The target is elongation factor P from Dictyoglomus turgidum.

Target sequence: MISVNDFYPGLTIELEGEIYIVLEYQHVHMAQGQATVRVKLKNLKTGNVIRKTFKSDEYVPQAFINKREAEYLYKQGDEYYFIDNESFEQYILTEEQLGDAIKYLKEGNTVSVLFYEGNPIGIELPTTVVLEVVETDPGLRGDTVSGGSKPAKLETGLVIQVPLFIQIGDKVVVDTRYAKYVERA

Starting nanobody, numbered sequentially along its chain: DVQLVESGGGLVQAGGSLRLSCAASGFTFSIADMYWGRQAPGKGREWVSGIWVEVGYIAYASSVKGRFTISRDNAKNTLYLQMNNLKPEDTALYYCAKVEILSRRHGGIYVKMYWGQGTQVTVSS

Predicted starting complex, target first:
């Protein structure tokens, strides 16, 4: 149990059976003079951001998250298989648990698998990944008509904006936080 | 008893090749999931490659993909690792492993690992 007055950004807590990470918090006085703590919380499973208000005398369970490095192996249906680099155990996460992270997963890439109470609940992507362009419009044929960028579909299904010189078959470094082209690999 | 005996290690120059063998006994080899792992001095274990028989899948760690090839010979109960274009960072004790699935739970496959003694690979620059 942790006091709401001891919240800090990055703290993981449990609310109503769901795990949240504290993004922001602030003390707030209500019109009736009672102190409260208003927080922004991100659901680790869904990625949804909510706001919640606590009275300053409240306590909540703290969640302890463990991480293990694993490589993405393959998927079968909506199940994604990862192998722990040290123990060789396999972890299965569903498309629902992974959300948009699946758009950055390439077989053989290393991620951190997140665990709560011994169960995998999600992954943490590396800051950048290298992905191959599989579809982009070469119909411009070297023309620079769109202000210096164009959409490209990558091997994982992710669509990002790339410089006009990028061609099908090129490998690009992608920032996983912002879904942005960084450089040609 | 499960027994795994690795061989074929040695000293090799960078860019060279080695073929590792893992002689297996004490279980039905043809249906067993098998891995190669390695451990460099002062570092933790690293998964290298695996064969999953039931699903029909072969995988490689990103650090060795394109350079290493795992294979098996069911008639000889032997697992192989062909290592090409070796680099100094490939220097490690290489061991094979047999995997036994203990349980399938929501979110995981928990295993017991049977390890060989390993064979040393040293890549000089």

The structures and binding effects described here may be plausible, but all are computed and none is measured.

## Design 1: Y110G

What happens when Y110G removes an aromatic side chain from the binder's CDR3 loop?

Result: Predicted binding is about the same, and the starting design stays the best so far. Y110 only grazes the target's G118, and glycine makes no lasting contact, so the ring appears to contribute little.

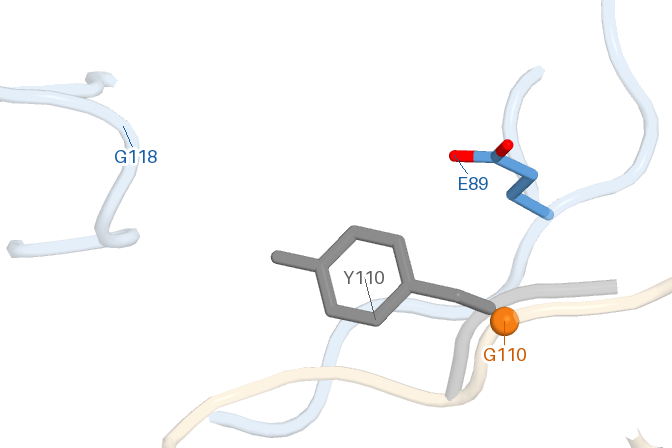
Y110G is shown near target E89 and G118, with the old side chain gray, the new one orange and the target's residues blue. Dashes in these pictures mark polar contacts in a single prediction; the discussion ignores those that don't recur across predictions.

## Design 2: V111L

How does V111L, a longer hydrophobic side chain in CDR3, fare?

Result: It is predicted to weaken binding and is dropped. V111 rests against the target's E89. The leucine variant cannot be placed reliably, so its contacts offer no explanation.

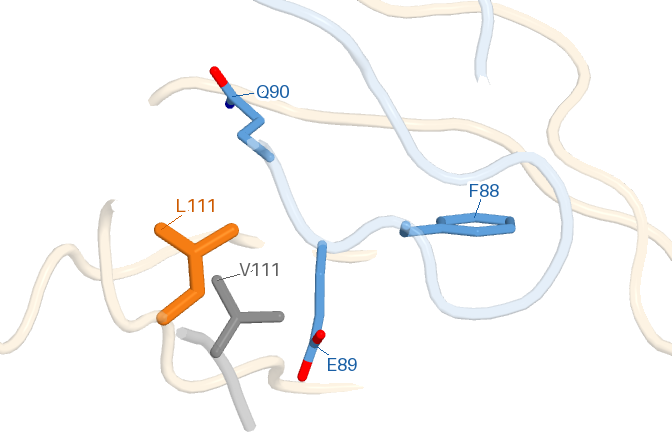
V111L is shown beside target F88, E89 and Q90.

## Design 3: Y57A

What does Y57A do by trimming a CDR2 tyrosine to alanine?

Result: This is a better predicted binder and becomes the best design so far. Y57 lies against the target's L73 and Y74 and hydrogen-bonds to E107 and the L73 backbone. Alanine keeps only the Y74 contact. Elsewhere, however, binder V55 now meets target Q76, and binder S62 forms hydrogen bonds with target E71. The bulky ring may have been preventing a better overall fit, despite its own contacts.

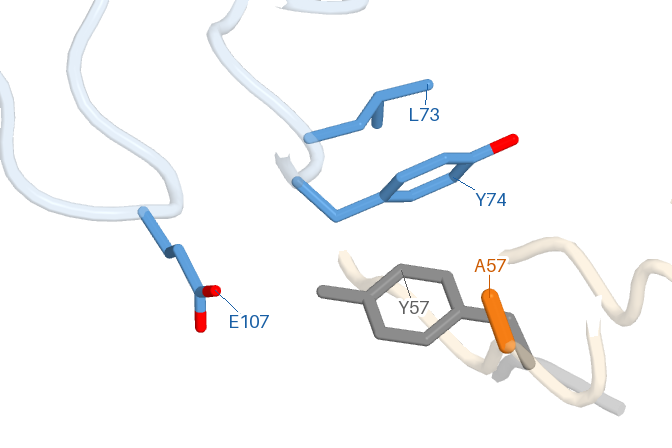
Y57A is shown with target L73, Y74 and E107.

## Design 4: I109Q

With Y57A carried forward, what is the effect of the polar CDR3 mutation I109Q?

Result: The design is inferior by the score and is set aside. I109 nestles against the target's Y81, Q90 and I92, and its backbone hydrogen-bonds to that of Q90. Glutamine's position is uncertain, but its amide probably suits the aromatic and aliphatic parts of this patch less well.

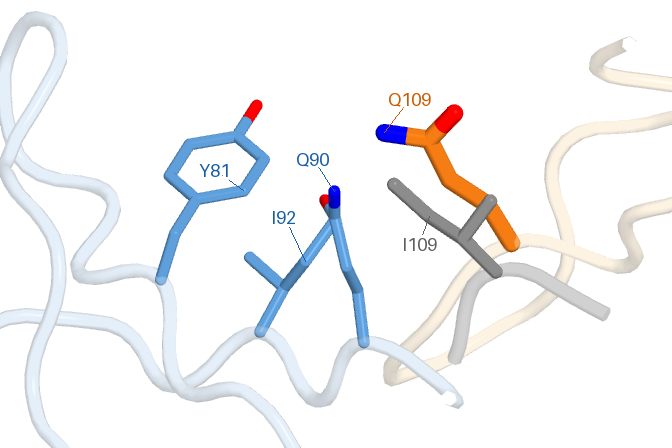
I109Q is shown among target Y81, Q90 and I92.

## Design 5: A59L

What follows when A59L enlarges a small CDR2 residue?

Result: The mutation is computed to be unfavorable, so alanine stays. Leucine turns a glancing contact with the target's L73 into close packing, and binder W47 gains a hydrogen bond to target E71. But binder V55 and A57 lose their contacts with target Q76 and Y74, and binder S62 loses a hydrogen bond to E71. The extra bulk seems to unsettle its neighbors.

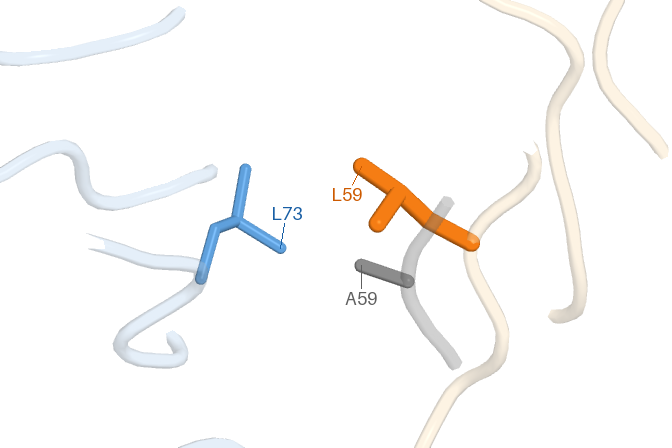
A59L is shown next to target L73.

## Design 6: R104H

How does R104H, an exchange of arginine for histidine in CDR3, turn out?

Result: By the model, this design is far less likely to bind, and it is discarded. R104 forms a salt bridge with the target's E79 and a hydrogen bond with Y81. The variant has no dependable placement, though a shorter, mostly neutral histidine would be unlikely to preserve that bridge.

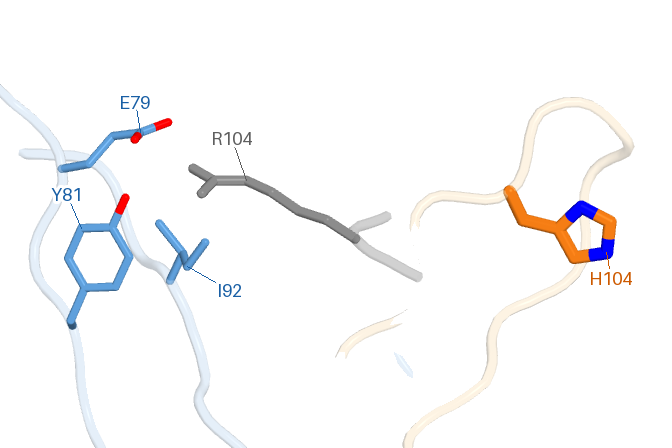
R104H is laid onto the earlier design's pose, near target E79, Y81 and I92.

## Design 7: I109K

What if I109K puts a positive charge into CDR3?

Result: The outcome is a much poorer predicted binder, and I109 is retained. The model cannot settle where lysine sits. Taking isoleucine's place against the target's Y81, Q90 and I92 would partly bury a charge, which may explain why it fares worse than neutral glutamine.

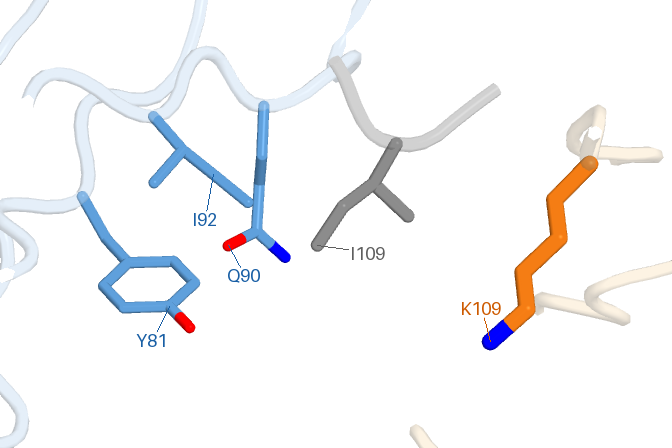
I109K is overlaid on the earlier design's pose, with target Y81, Q90 and I92.

## Design 8: R104M

What comes of R104M, which offers a long but uncharged side chain?

Result: It is predicted to weaken binding greatly and is not kept. Methionine is flexible like arginine but cannot form a salt bridge with the target's E79. Its placement is unresolved, yet the outcome suggests that length alone is not enough.

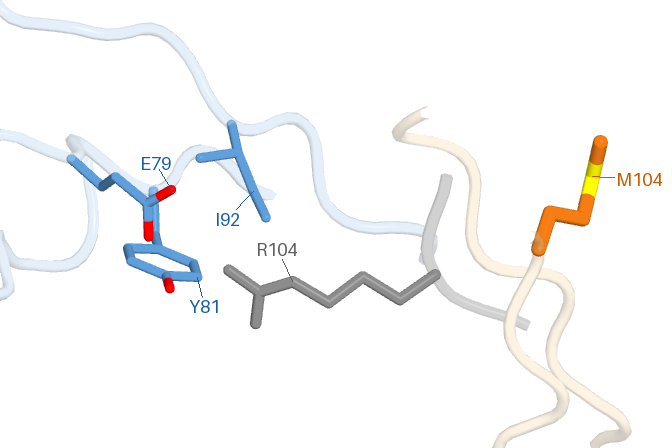
R104M is superimposed on the earlier design's pose, beside target E79, Y81 and I92.

## Design 9: R104V

How does the short, branched side chain of R104V compare with arginine?

Result: This design is far inferior by the score, so R104 remains. No trustworthy arrangement emerges for the variant. Valine lacks the reach and polar groups that arginine presents to the target's E79 and Y81, a likely reason for the decline.

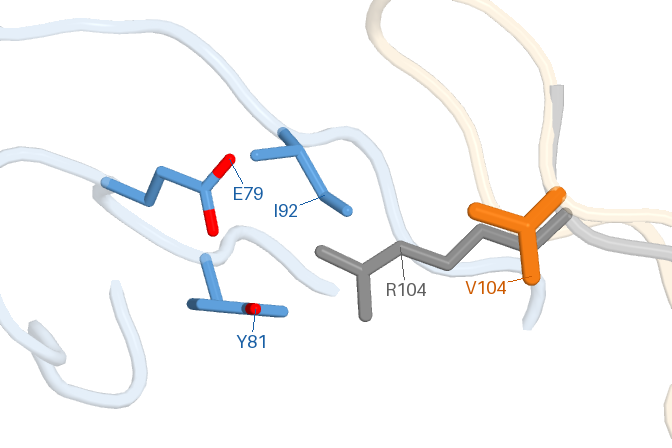
R104V is shown with target E79, Y81 and I92.

## Design 10: Y110H

What does Y110H do by placing a smaller ring in CDR3?

Result: The mutation is computed to be favorable and joins Y57A in the best design so far. Y110 only brushes the target's E89 and G118, whereas histidine lies against E89 and hydrogen-bonds to it. Binder A59 also settles onto target L73. Since glycine at 110 makes little difference, the gain probably comes from what histidine adds rather than from removing tyrosine.

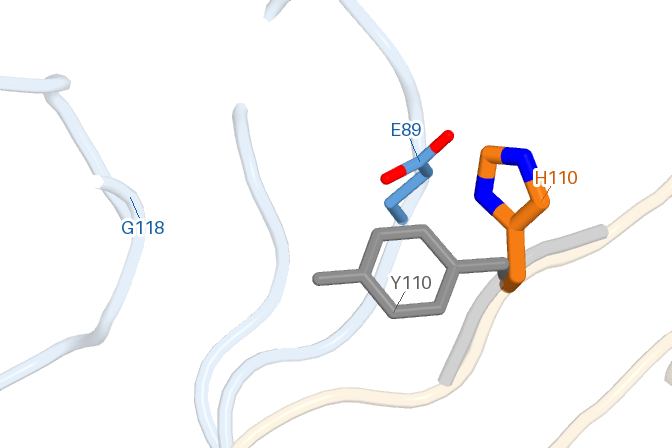
Y110H is shown near target E89 and G118.

## Design 11: R104E

With H110 in place, what happens when R104E reverses a CDR3 charge?

Result: The design is a poorer predicted binder and is dropped. Here R104 pairs with the target's E79 and leans on I92, while glutamate holds no stable contact. Losing the salt bridge fits every replacement at 104. The contacts do not explain why charge reversal costs less than the others, although it is tested in a different background.

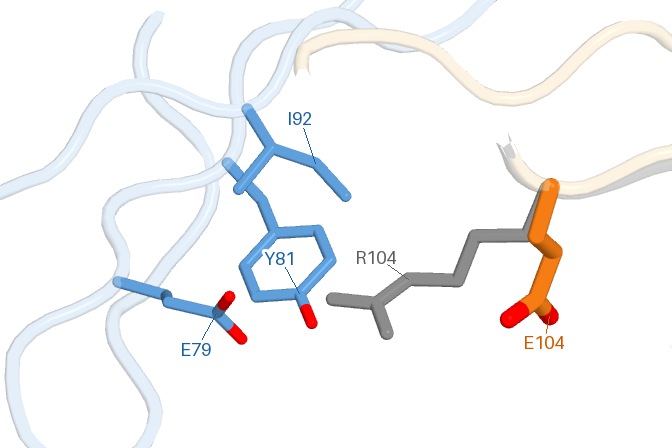
R104E is shown alongside target E79, Y81 and I92.

## Design 12: A59V

What is the effect of A59V, a modest increase in size in CDR2?

Result: It is computed to be strongly unfavorable, and A59 is kept. Both residues touch the target's L73. With valine, though, binder A57 leaves target Y74, and binder S62 loses hydrogen bonds to target E71 and T110. As with leucine, added bulk appears to disturb the surrounding fit, and branching close to the backbone may be especially hard to accommodate.

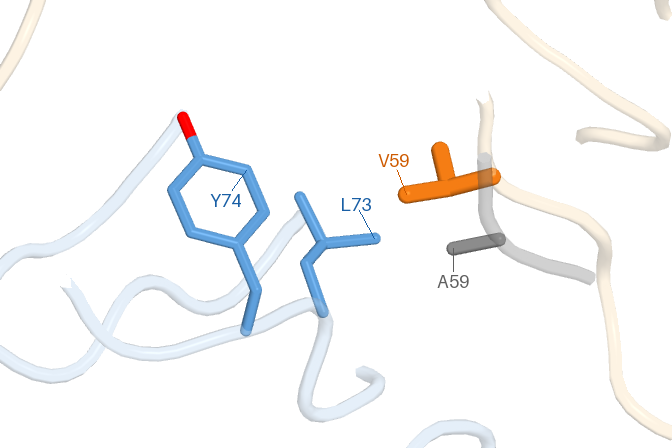
A59V is shown with target L73 and Y74.

## Design 13: V111R

How does V111R, which brings a long, positive side chain to CDR3, perform?

Result: The model rates it much less likely to bind, so valine stays. V111 only skims the target's F88 and E89 in the best design so far. Arginine could in principle pair with E89, but it finds no reliable position, leaving the cause unclear.

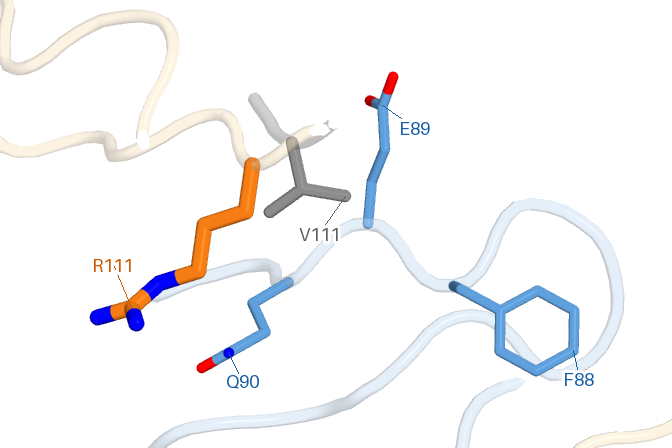
V111R is laid onto the earlier design's pose, by target F88, E89 and Q90.

## Design 14: V55L

What changes when V55L lengthens a CDR2 side chain by one carbon?

Result: Binding is predicted to weaken, and the mutation is left out. Leucine contacts the target's Y74, as valine does. However, binder A59 parts from target L73, and binder S62 gives up hydrogen bonds to target E71 and T110. The larger residue may shift how this face of the nanobody sits.

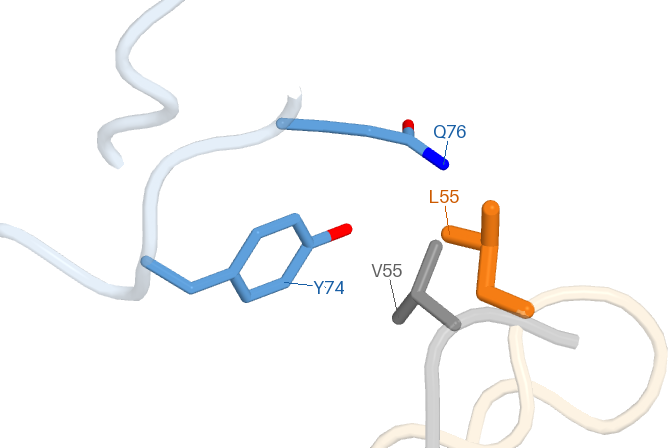
V55L is shown beside target Y74 and Q76.

## Design 15: G107K

What does G107K do by replacing a CDR3 glycine with lysine?

Result: By the score it is inferior, and G107 remains. The backbone hydrogen bond to the target's I92 survives, and lysine adds a contact with target P120. But the salt bridge between binder R104 and target E79 disappears, which plausibly outweighs the new packing.

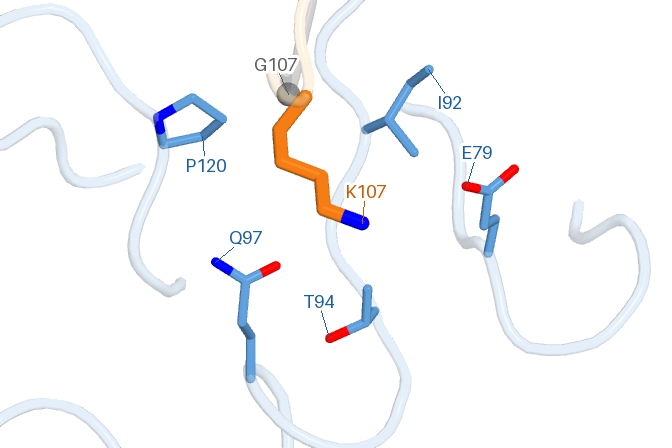
G107K is shown with target E79, I92, T94, Q97 and P120.

## Design 16: G108I

How does G108I, which gives the neighboring glycine a hydrophobic side chain, fare?

Result: It is predicted to strengthen binding and is carried forward. G108 makes only faint contact with the target's Q90, Y91 and I92, while isoleucine fits against target Y91 and P120. Covering those two rings seems to more than repay a lost hydrogen bond between binder Y35 and target Q90.

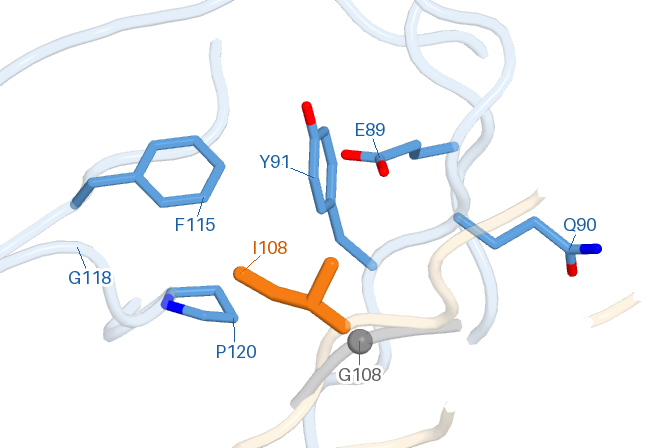
G108I is shown among target E89, Q90, Y91, F115, G118 and P120.

## The best design overall

The highest-ranked design combines Y57A, G108I and Y110H. It is a far better predicted binder than the start, and its interface is modelled with moderate confidence.

Final sequence: DVQLVESGGGLVQAGGSLRLSCAASGFTFSIADMYWGRQAPGKGREWVSGIWVEVGAIAYASSVKGRFTISRDNAKNTLYLQMNNLKPEDTALYYCAKVEILSRRHGIIHVKMYWGQGTQVTVSS

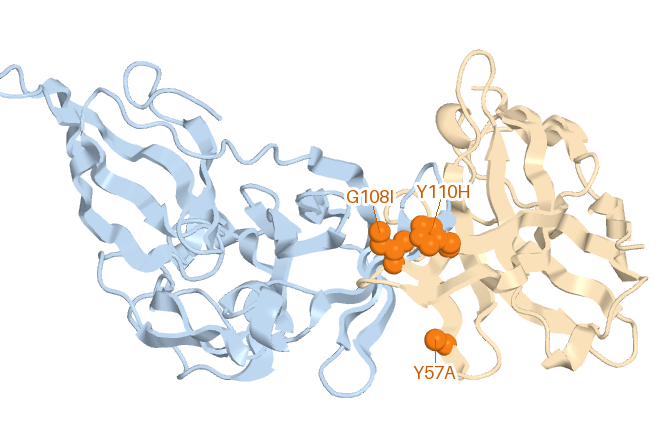
The whole final complex is shown with the target pale blue, the binder pale orange and the side chains that differ from the start as orange spheres.

## What does this target want from a binder?

The predictions favor a CDR3 that runs along a target strand, with binder G107 and I109 making backbone hydrogen bonds to target I92 and Q90. They prefer hydrophobic isoleucine at both 108, against target Y91 and P120, and 109, against target Y81 and I92. Histidine at 110 and valine at 111 suit target E89. Arginine at 104 outranks every replacement tried, probably through pairing with target E79, although that bridge is not among the final model's contacts.

Binder Y35, R45, W47, M113 and W115 gather around target F88, binder W52 covers target L73 and Y74, and binder K65 pairs with target E107, but no mutation tests these positions. In CDR2, the predictions favor compact side chains, valine at 55 and alanine at 57 and 59, which appear to let binder S62 hydrogen-bond to target E71 and T110.

They disfavor polar or charged residues at 109, lysine at 107, and extra bulk at 55, 57, 59 or 111. Added packing is best avoided where it costs the polar contacts of binder S62 or R104.